The target is aspartate carbamoyltransferase from Sphingomonas sp. 28-62-11, or possibly one domain of it. Its binding site is a largely helical surface, bordered by strands and loops, and the binder is a nanobody. All structures and binding effects here, however plausible, are only predictions.

Target sequence: MGFDLDRTLHTFAPKRDGGVLTVTSRDGDARQVESVRGHLEYQAKAFSGGDWANPVQIHGADMPGLAELMAARGKLTVTYRPIARGGKITFVTANTKINAALHQWFEAQNSDHGKHAGH

Starting nanobody: QVQLQESGGGLVQAGGSLRLSCAGSGRTSSIRSMAWFRQAPGKEREFVSSIFLRTGIAVYRDSVKGRFTIARDNAANAVYLQMNSLKPEDTAVYYCAAPERGSFSVYWGQGTQVTVSS

Predicted complex (target, then binder):
């Protein structure tokens, strides 16, 4: 999954009412940090609009929870914020089915990004 | 590298139509979806529509659903946004975007102005 994945740390942390995705640069390179932030801001706005295409490109269209997430328009709040050396996306939902789908998606991401990497 | 070029913007009266085009060139093999975003003065850039290039599956923000249609032409490495029933609220610079598979790069066009007069 590309050169950029080797240079960054990804965490997918489920929460009771949503979850948090963080991406940070391992070496703090300013250009990489800027790229990470631009991508996460793009991705948060795309998720908010119902577009989960970039995750599909990584895992394929049959990833667990994807159909529910694409249908979650208006029931899932997705926000981006910068953090040290990168950025984060916070997902918030009161809908139990959407939350379960998000957690399934997070579990698939954690498995693919390094097999039992945790976060 | 991938280059994106938008065209088709302009001035149109409310209720009118415009068709935007986004042509991609360069190393497009890593591009699996393309999207339209827009930005009105003083507002953040917002998602409008996207399309999965392999399947043709399209996504729309709620406020444009039923009025806008995104379509692909994979042979031409292009996508189109047919905008019908335009409203003054649709006035913005429209940007084509393509996230690169396997990296954090997102390619953006330079934007095309759409102005809808009342």
């Amino acid at each position: 999954m590309g050169f950029d994945l080797d240079r960054t740390l990804h965490t997918f942390a489920p929460k009771r009412d949503g979850g948090v995705l963080t991406v940070t640069s391992r070496d703090g390179d300013a250009r990489q940090v800027e790229s990470v932030r631009g991508h996460l801001e793009y991705q948060a706005k795309a998720f908010s609009g119902g577009d989960w295409a970039n995750p599909v490109q990584i895992h394929g269209a049959d990833m667990p929870g994807l159909a529910e997430l694409m249908a979650a328009r208006g029931k899932l709040t997705v926000t981006y914020r910068p953090i040290a050396r990168g950025g984060k996306i916070t997902f918030v939902t009161a809908n139990t089915k959407i939350n379960a789908a998000l957690h399934q998606w997070f579990e698939a991401q954690n498995s693919d990004h390094g097999k039992h990497a945790g976060h | 590298q991938v280059q994106l070029q938008e065209s088709g913007g302009g001035l149109v009266q409310a209720g009118g139509s415009l068709r935007l085009s986004c042509a991609g060139s360069g190393r497009t093999s890593s591009i699996r979806s393309m999207a339209w975003f827009r930005q009105a003065p003083g507002k953040e850039r917002e998602f409008v529509s996207s399309i999965f290039l392999r399947t043709g599956i399209a996504v729309y923000r709620d406020s444009v659903k039923g009025r806008f249609t995104i379509a692909r032409d994979n042979a031409a490495n292009a996508v189109y946004l047919q905008m019908n029933s335009l409203k003054p609220e649709d006035t913005a610079v429209y940007y084509c975007a393509a996230p690169e598979r396997g990296s954090f790069s997102v390619y953006w066009g330079q934007g095309t102005q759409v102005t809808v007069s009342s």

Numbering runs sequentially along each chain, without an antibody scheme. Mutations always belong to the binder, and each step is compared with the incumbent, the best design so far.

Does the Ser33Ala+Phe52Ile+Ser103Thr variant lose affinity for the target? Yes, a large loss is predicted. In CDR2, Phe52 rested against the target's Ala53, Val56 and Met70, while both serines only grazed the surface. The variant has no reliable placement, so the cause is unclear.

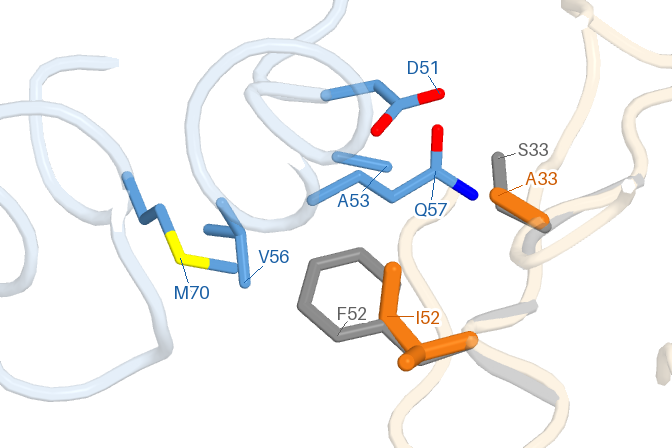
Phe52Ile and Ser33Ala laid onto the earlier pose near target Asp51, Ala53, Val56 and Met70, with old side chains gray, new ones orange and target residues blue. The close-ups each come from a single predicted structure, whose polar contacts are dashed; the description keeps to bonds found in a majority of the models.

How would you characterise the impact of Phe52Trp+Phe104Arg on the bound state? It is predicted to be severely destabilised, with no dependable pose. Phe104, in CDR3, nestled among the target's Asp4, Thr8, His10, Val23, Ser35, Val36 and His39. A charged arginine plausibly suits this partly hydrophobic pocket poorly.

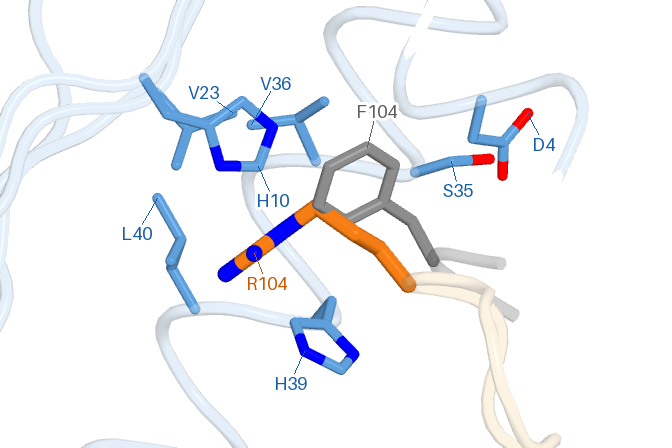
Phe104Arg overlaid on the earlier pose, among target His10, Val23, Val36 and His39.

How would you describe the impact of Ser50His+Glu100Leu on binding? Strongly negative, as modelled. CDR2's Ser50 hydrogen-bonded to target Asp51, whereas CDR3's Glu100 had no lasting partner. Histidine may be too bulky to replace the serine, though the new pose is too uncertain to tell.

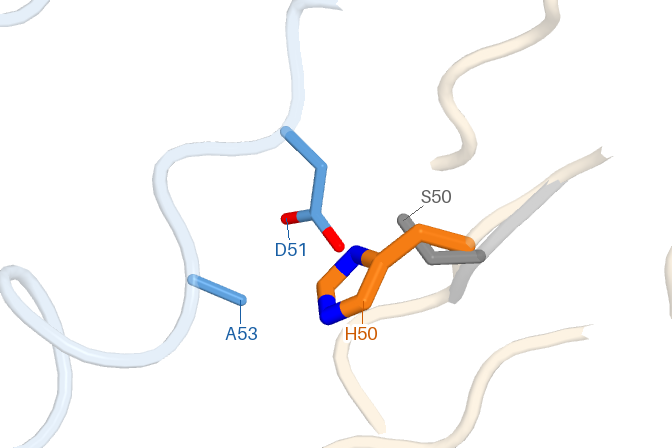
Ser50His overlaid on the earlier pose, beside target Asp51 and Ala53.

Does Glu100His+Val106Tyr cost affinity? Yes, a great deal is predicted to go. Val106 in CDR3 lay against target Tyr42, where a large ring might crowd the fit, but no trustworthy complex emerges to confirm this.

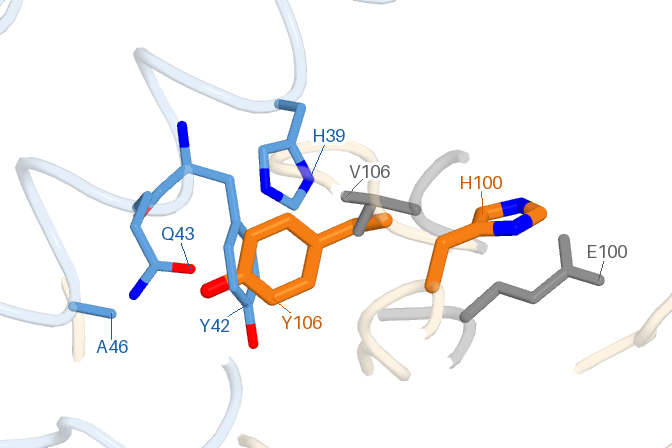
Val106Tyr and Glu100His overlaid on the earlier pose, near target His39, Tyr42 and Gln43.

What does Phe52Leu+Pro99Gly+Ser105Arg do to the bound state? The model destabilises it greatly and finds no settled pose. Pro99 also leaned on target Tyr42, while Ser105 had no regular contact. Glycine removes the proline ring and may loosen CDR3.

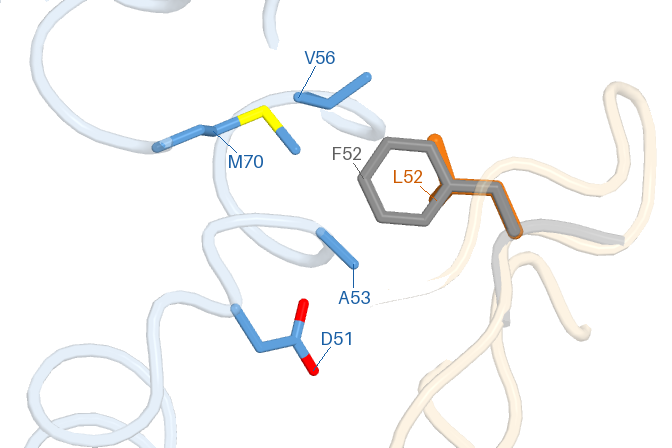
Phe52Leu overlaid on the earlier pose, facing target Ala53, Val56 and Met70.

How does Phe52Asn+Val59Phe affect binding? Very negatively, by prediction, with placement again unresolved. Asparagine gives up Phe52's nonpolar surface, and phenylalanine adds bulk where CDR2's Val59 met the target loop at Gly50 and Asp51. Either might be responsible.

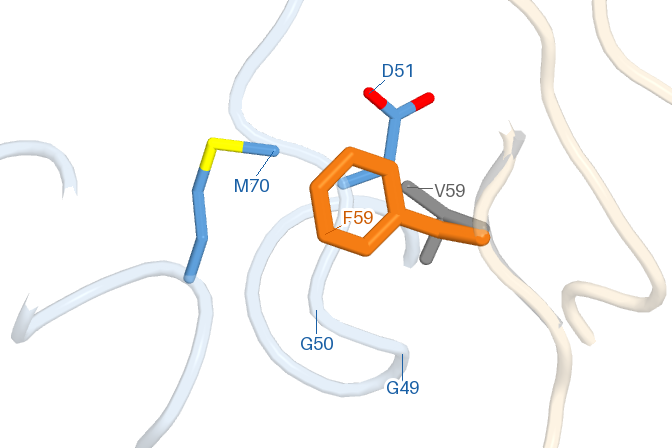
Val59Phe overlaid on the earlier pose, by target Gly49, Gly50 and Asp51.

Does the Ser33Asp+Phe52Trp+Ser103Thr variant lose affinity? No, it is predicted to gain, and becomes the incumbent. Trp52 keeps target Ala53 and Val56 but not Met70, Thr103 remains peripheral, and framework Phe37 picks up target Lys45. CDR1's Asp33 sits near target Asp51, an unpromising pairing of like charges, so the contacts do not readily explain the gain. Tryptophan's acceptance here points to Arg104 as the likelier problem earlier.

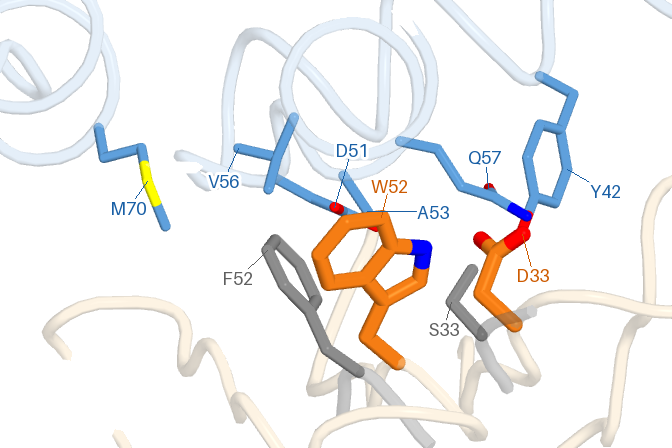
Phe52Trp and Ser33Asp near target Asp51, Ala53 and Val56.

How would you characterise the bound state after Ser50Arg+Pro99Arg+Gly102Ile? It is computed to be far less stable, with no credible pose. Long, charged side chains replace compact ones facing target Asp51 and Tyr42, and CDR3's Gly102, which skimmed target Phe3, gains bulk. Crowding may outweigh any attraction between arginine and Asp51.

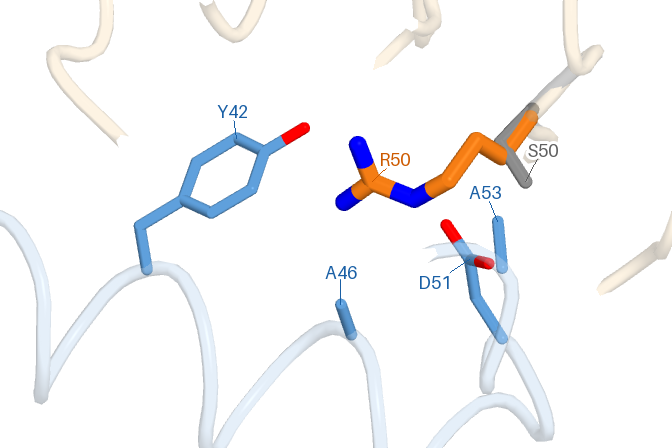
Ser50Arg overlaid on the earlier pose, near target Tyr42, Ala46 and Asp51.

How would you describe the impact of Arg54Ser+Ser105Glu on binding? Positive, the prediction says, and both mutations carry forward. Neither original residue held a steady contact. Now CDR2's Ser54 brushes target Gln57, and Glu105 hydrogen-bonds to target Ser35. Phe104's backbone bonds to target Asp4, although Trp52 leaves target Val56. The added polar contacts may account for the gain.

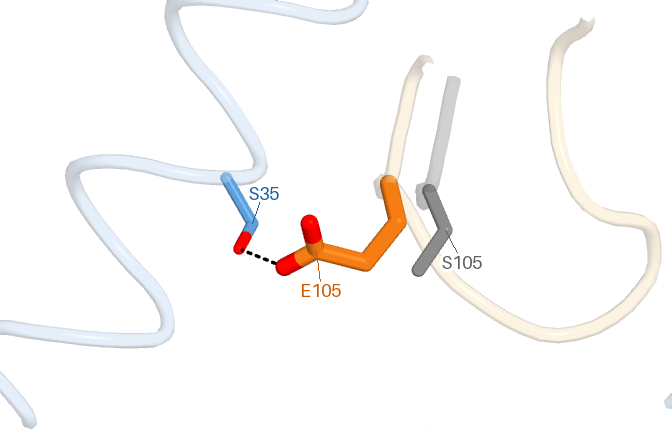
Ser105Glu beside target Ser35.

Does Ser30Trp+Trp52Tyr+Phe104Ile weaken binding? Yes, predicted affinity falls steeply, and the pose becomes unreliable. CDR1's Ser30 had no stable partner, and Trp52 lay on target Ala53 and Gln57. Branched isoleucine may fill Phe104's pocket poorly, but its effect cannot be separated from the others.

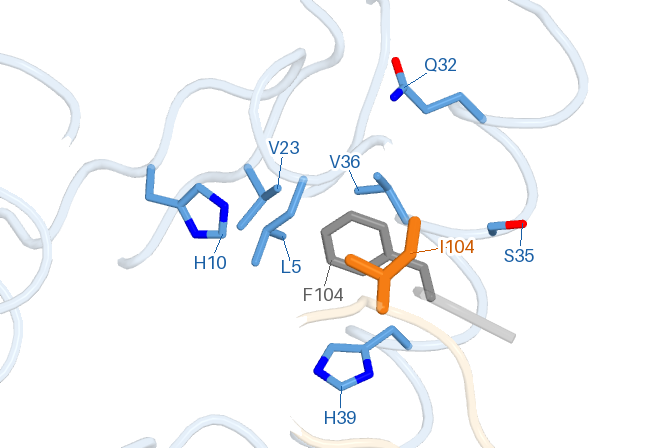
Phe104Ile among target His10, Val23, Val36 and His39.

What happens to the bound state with Arg32Tyr+Trp52Leu? It is predicted to be greatly stabilised, making this the incumbent. In CDR1, Arg32 had by now no consistent contact. Tyr32 lies against the target's Ala53, Asn54 and Gln57 and hydrogen-bonds to Asn54, while Leu52 retreats to a light touch on Ala53. Tyrosine, offering both a flat ring and a hydroxyl, seems to take over this helical patch. Asp33 gains target Ala53 too, though Phe104's backbone bond is among a few contacts lost.

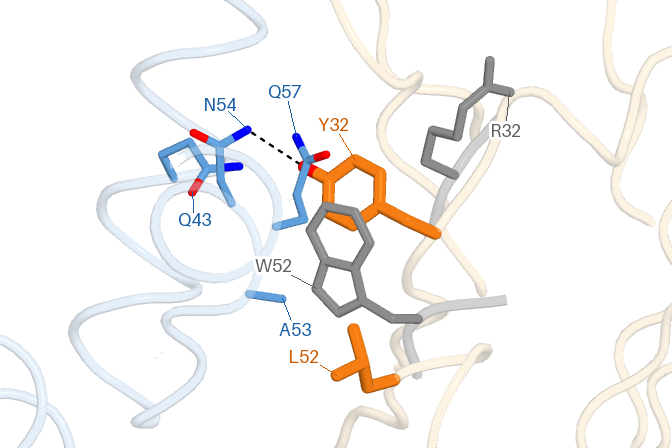
Arg32Tyr and Trp52Leu near target Ala53, Asn54 and Gln57.

What is the effect of Tyr32Arg+Phe104Leu on binding? Strongly negative in the model. The restored arginine holds none of tyrosine's contacts, and Asp33 slips off target Ala53. Leu104 reaches only the target's Phe3, Val36 and His39, so both patches thin out together.

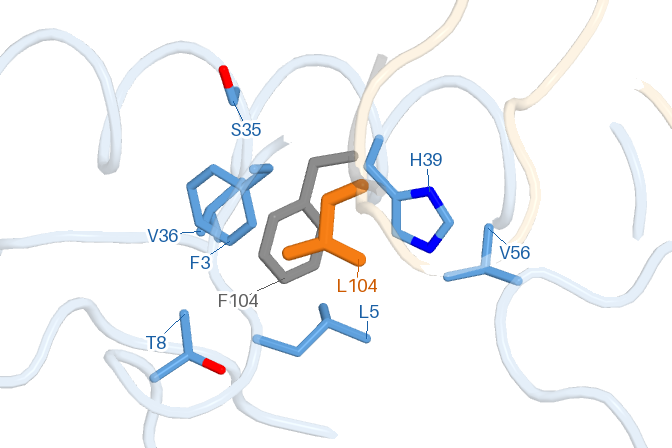
Phe104Leu among target Phe3, Thr8, Val36 and His39.

Does the Pro99Val+Phe104Lys+Val106Asn variant lose affinity? Yes, a large drop is expected, and no firm placement is found. Both CDR3 contacts with target Tyr42 are altered while a charge replaces the pocket's ring, probably sacrificing too much nonpolar contact.

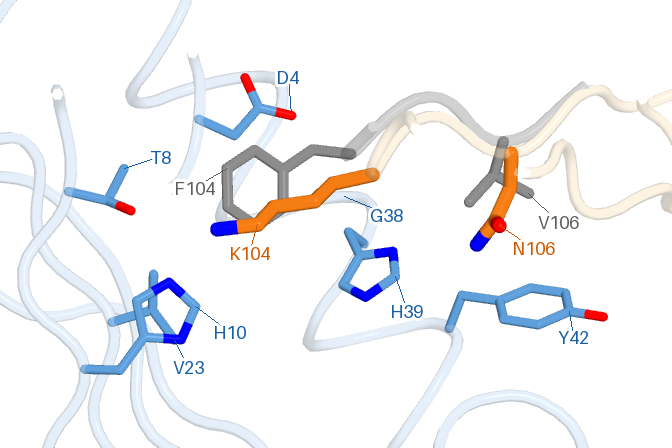
Phe104Lys and Val106Asn overlaid on the earlier pose, near target His10, Val23, His39 and Tyr42.

How would you characterise the impact of Ser50Pro+Phe104Trp on the bound state? It is heavily destabilised, according to the prediction. Trp104 keeps most of the pocket contacts, but Pro50, lacking a hydroxyl, meets target Asp51 without the hydrogen bond. Framework Arg45 loses its backbone bond to target Lys45, and framework Asp62 its salt bridge to target Arg73. New packing by Phe47 and Val106 apparently cannot compensate.

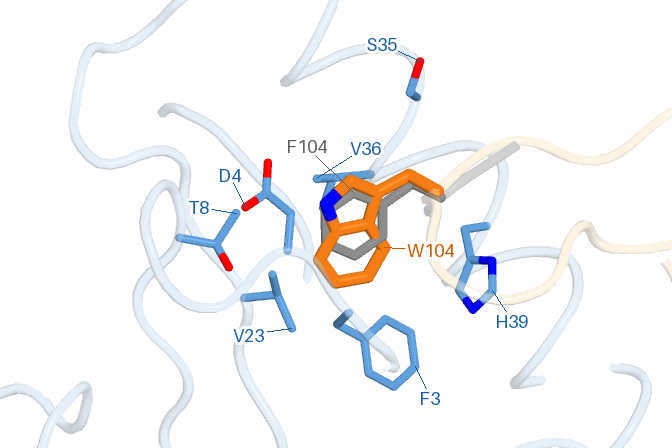
Phe104Trp among target Phe3, Thr8, Val23 and His39.

How would you describe the impact of Thr103Tyr+Phe104Lys? Negative for predicted binding, though less drastically. Lys104 abandons the pocket packing and makes a backbone hydrogen bond to target His39. Tyr103, replacing a marginal threonine, settles against the target's His10, Val23, Val36, His39 and Leu40. A neighbouring ring seems able to stand in partly for phenylalanine.

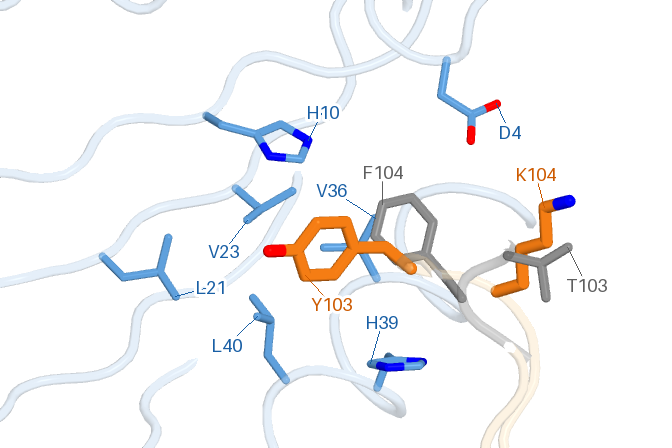
Phe104Lys and Thr103Tyr near target His10, Val23, Val36, His39 and Leu40.

Is affinity lost with Pro99Ala+Arg101Ser+Gly102Val? Yes, the computed loss is large. Ala99 still meets target Tyr42, while positions 101 and 102 lose faint contacts with target Gln57 and Asp4. Phe104 trades target Val23 for Phe3, and Asp33 gains a hydrogen bond to Tyr42. These modest shifts hardly explain the result; replacing proline and glycine may disturb CDR3's shape.

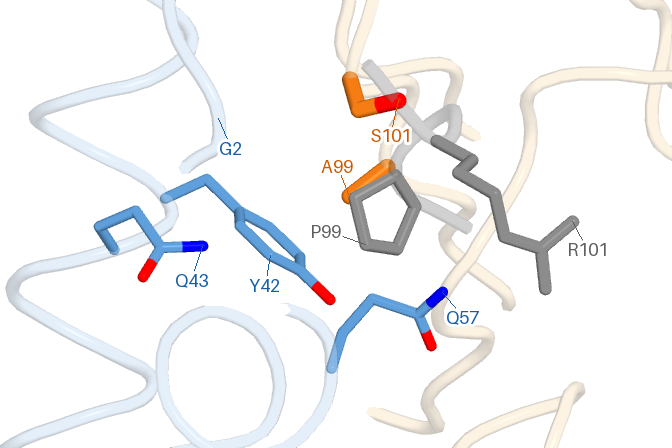
Pro99Ala and Arg101Ser near target Tyr42, Gln43 and Gln57.

How does the bound state respond to Leu52Gln+Phe104Leu? It is predicted to be essentially unaltered, and the incumbent stays. Gln52 sits more fully against target Ala53. Leu104 keeps the target's Asp4, Ser35, Val36 and His39 but misses Thr8, His10 and Val23. Leucine can thus be tolerated, suggesting that losing Tyr32 drove the earlier Tyr32Arg+Phe104Leu decline, unless Gln52 compensates here.

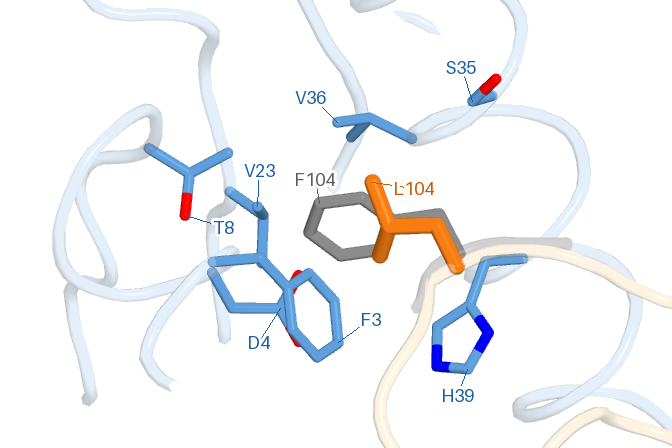
Phe104Leu among target Asp4, Ser35, Val36 and His39.

The best design overall differs from the start by Arg32Tyr+Ser33Asp+Phe52Leu+Arg54Ser+Ser103Thr+Ser105Glu. It is predicted to bind far better, with a confidently modelled interface.

Final nanobody: QVQLQESGGGLVQAGGSLRLSCAGSGRTSSIYDMAWFRQAPGKEREFVSSILLSTGIAVYRDSVKGRFTIARDNAANAVYLQMNSLKPEDTAVYYCAAPERGTFEVYWGQGTQVTVSS

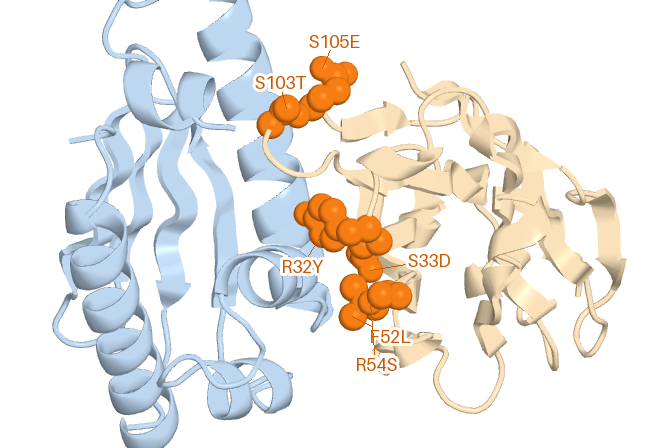
The whole final complex, with the target pale blue, the binder pale orange and side chains that differ from the start as orange spheres.

What, then, does this target want? Since mutations always came in groups, each preference is an inference. The predictions favor tyrosine at binder position 32, packing and hydrogen-bonding around target Asn54, and a hydrophobic side chain at 104 in the pocket by target Val36 and His39. Phenylalanine serves well there, and leucine can suffice. Position 52 appears more forgiving once Tyr32 is present.

They also favor keeping a small hydrogen-bonding Ser50 at target Asp51, with Val59 and Phe47 alongside, and compact, nonpolar Pro99 and Val106 joining framework Phe37 and Trp108 around target Tyr42. The binder's Glu44 and Asp62 supply salt bridges to target Lys45 and Arg73. They disfavor positive charge at 104, bulk or proline at 50, and replacing Pro99, Gly102 or Val106.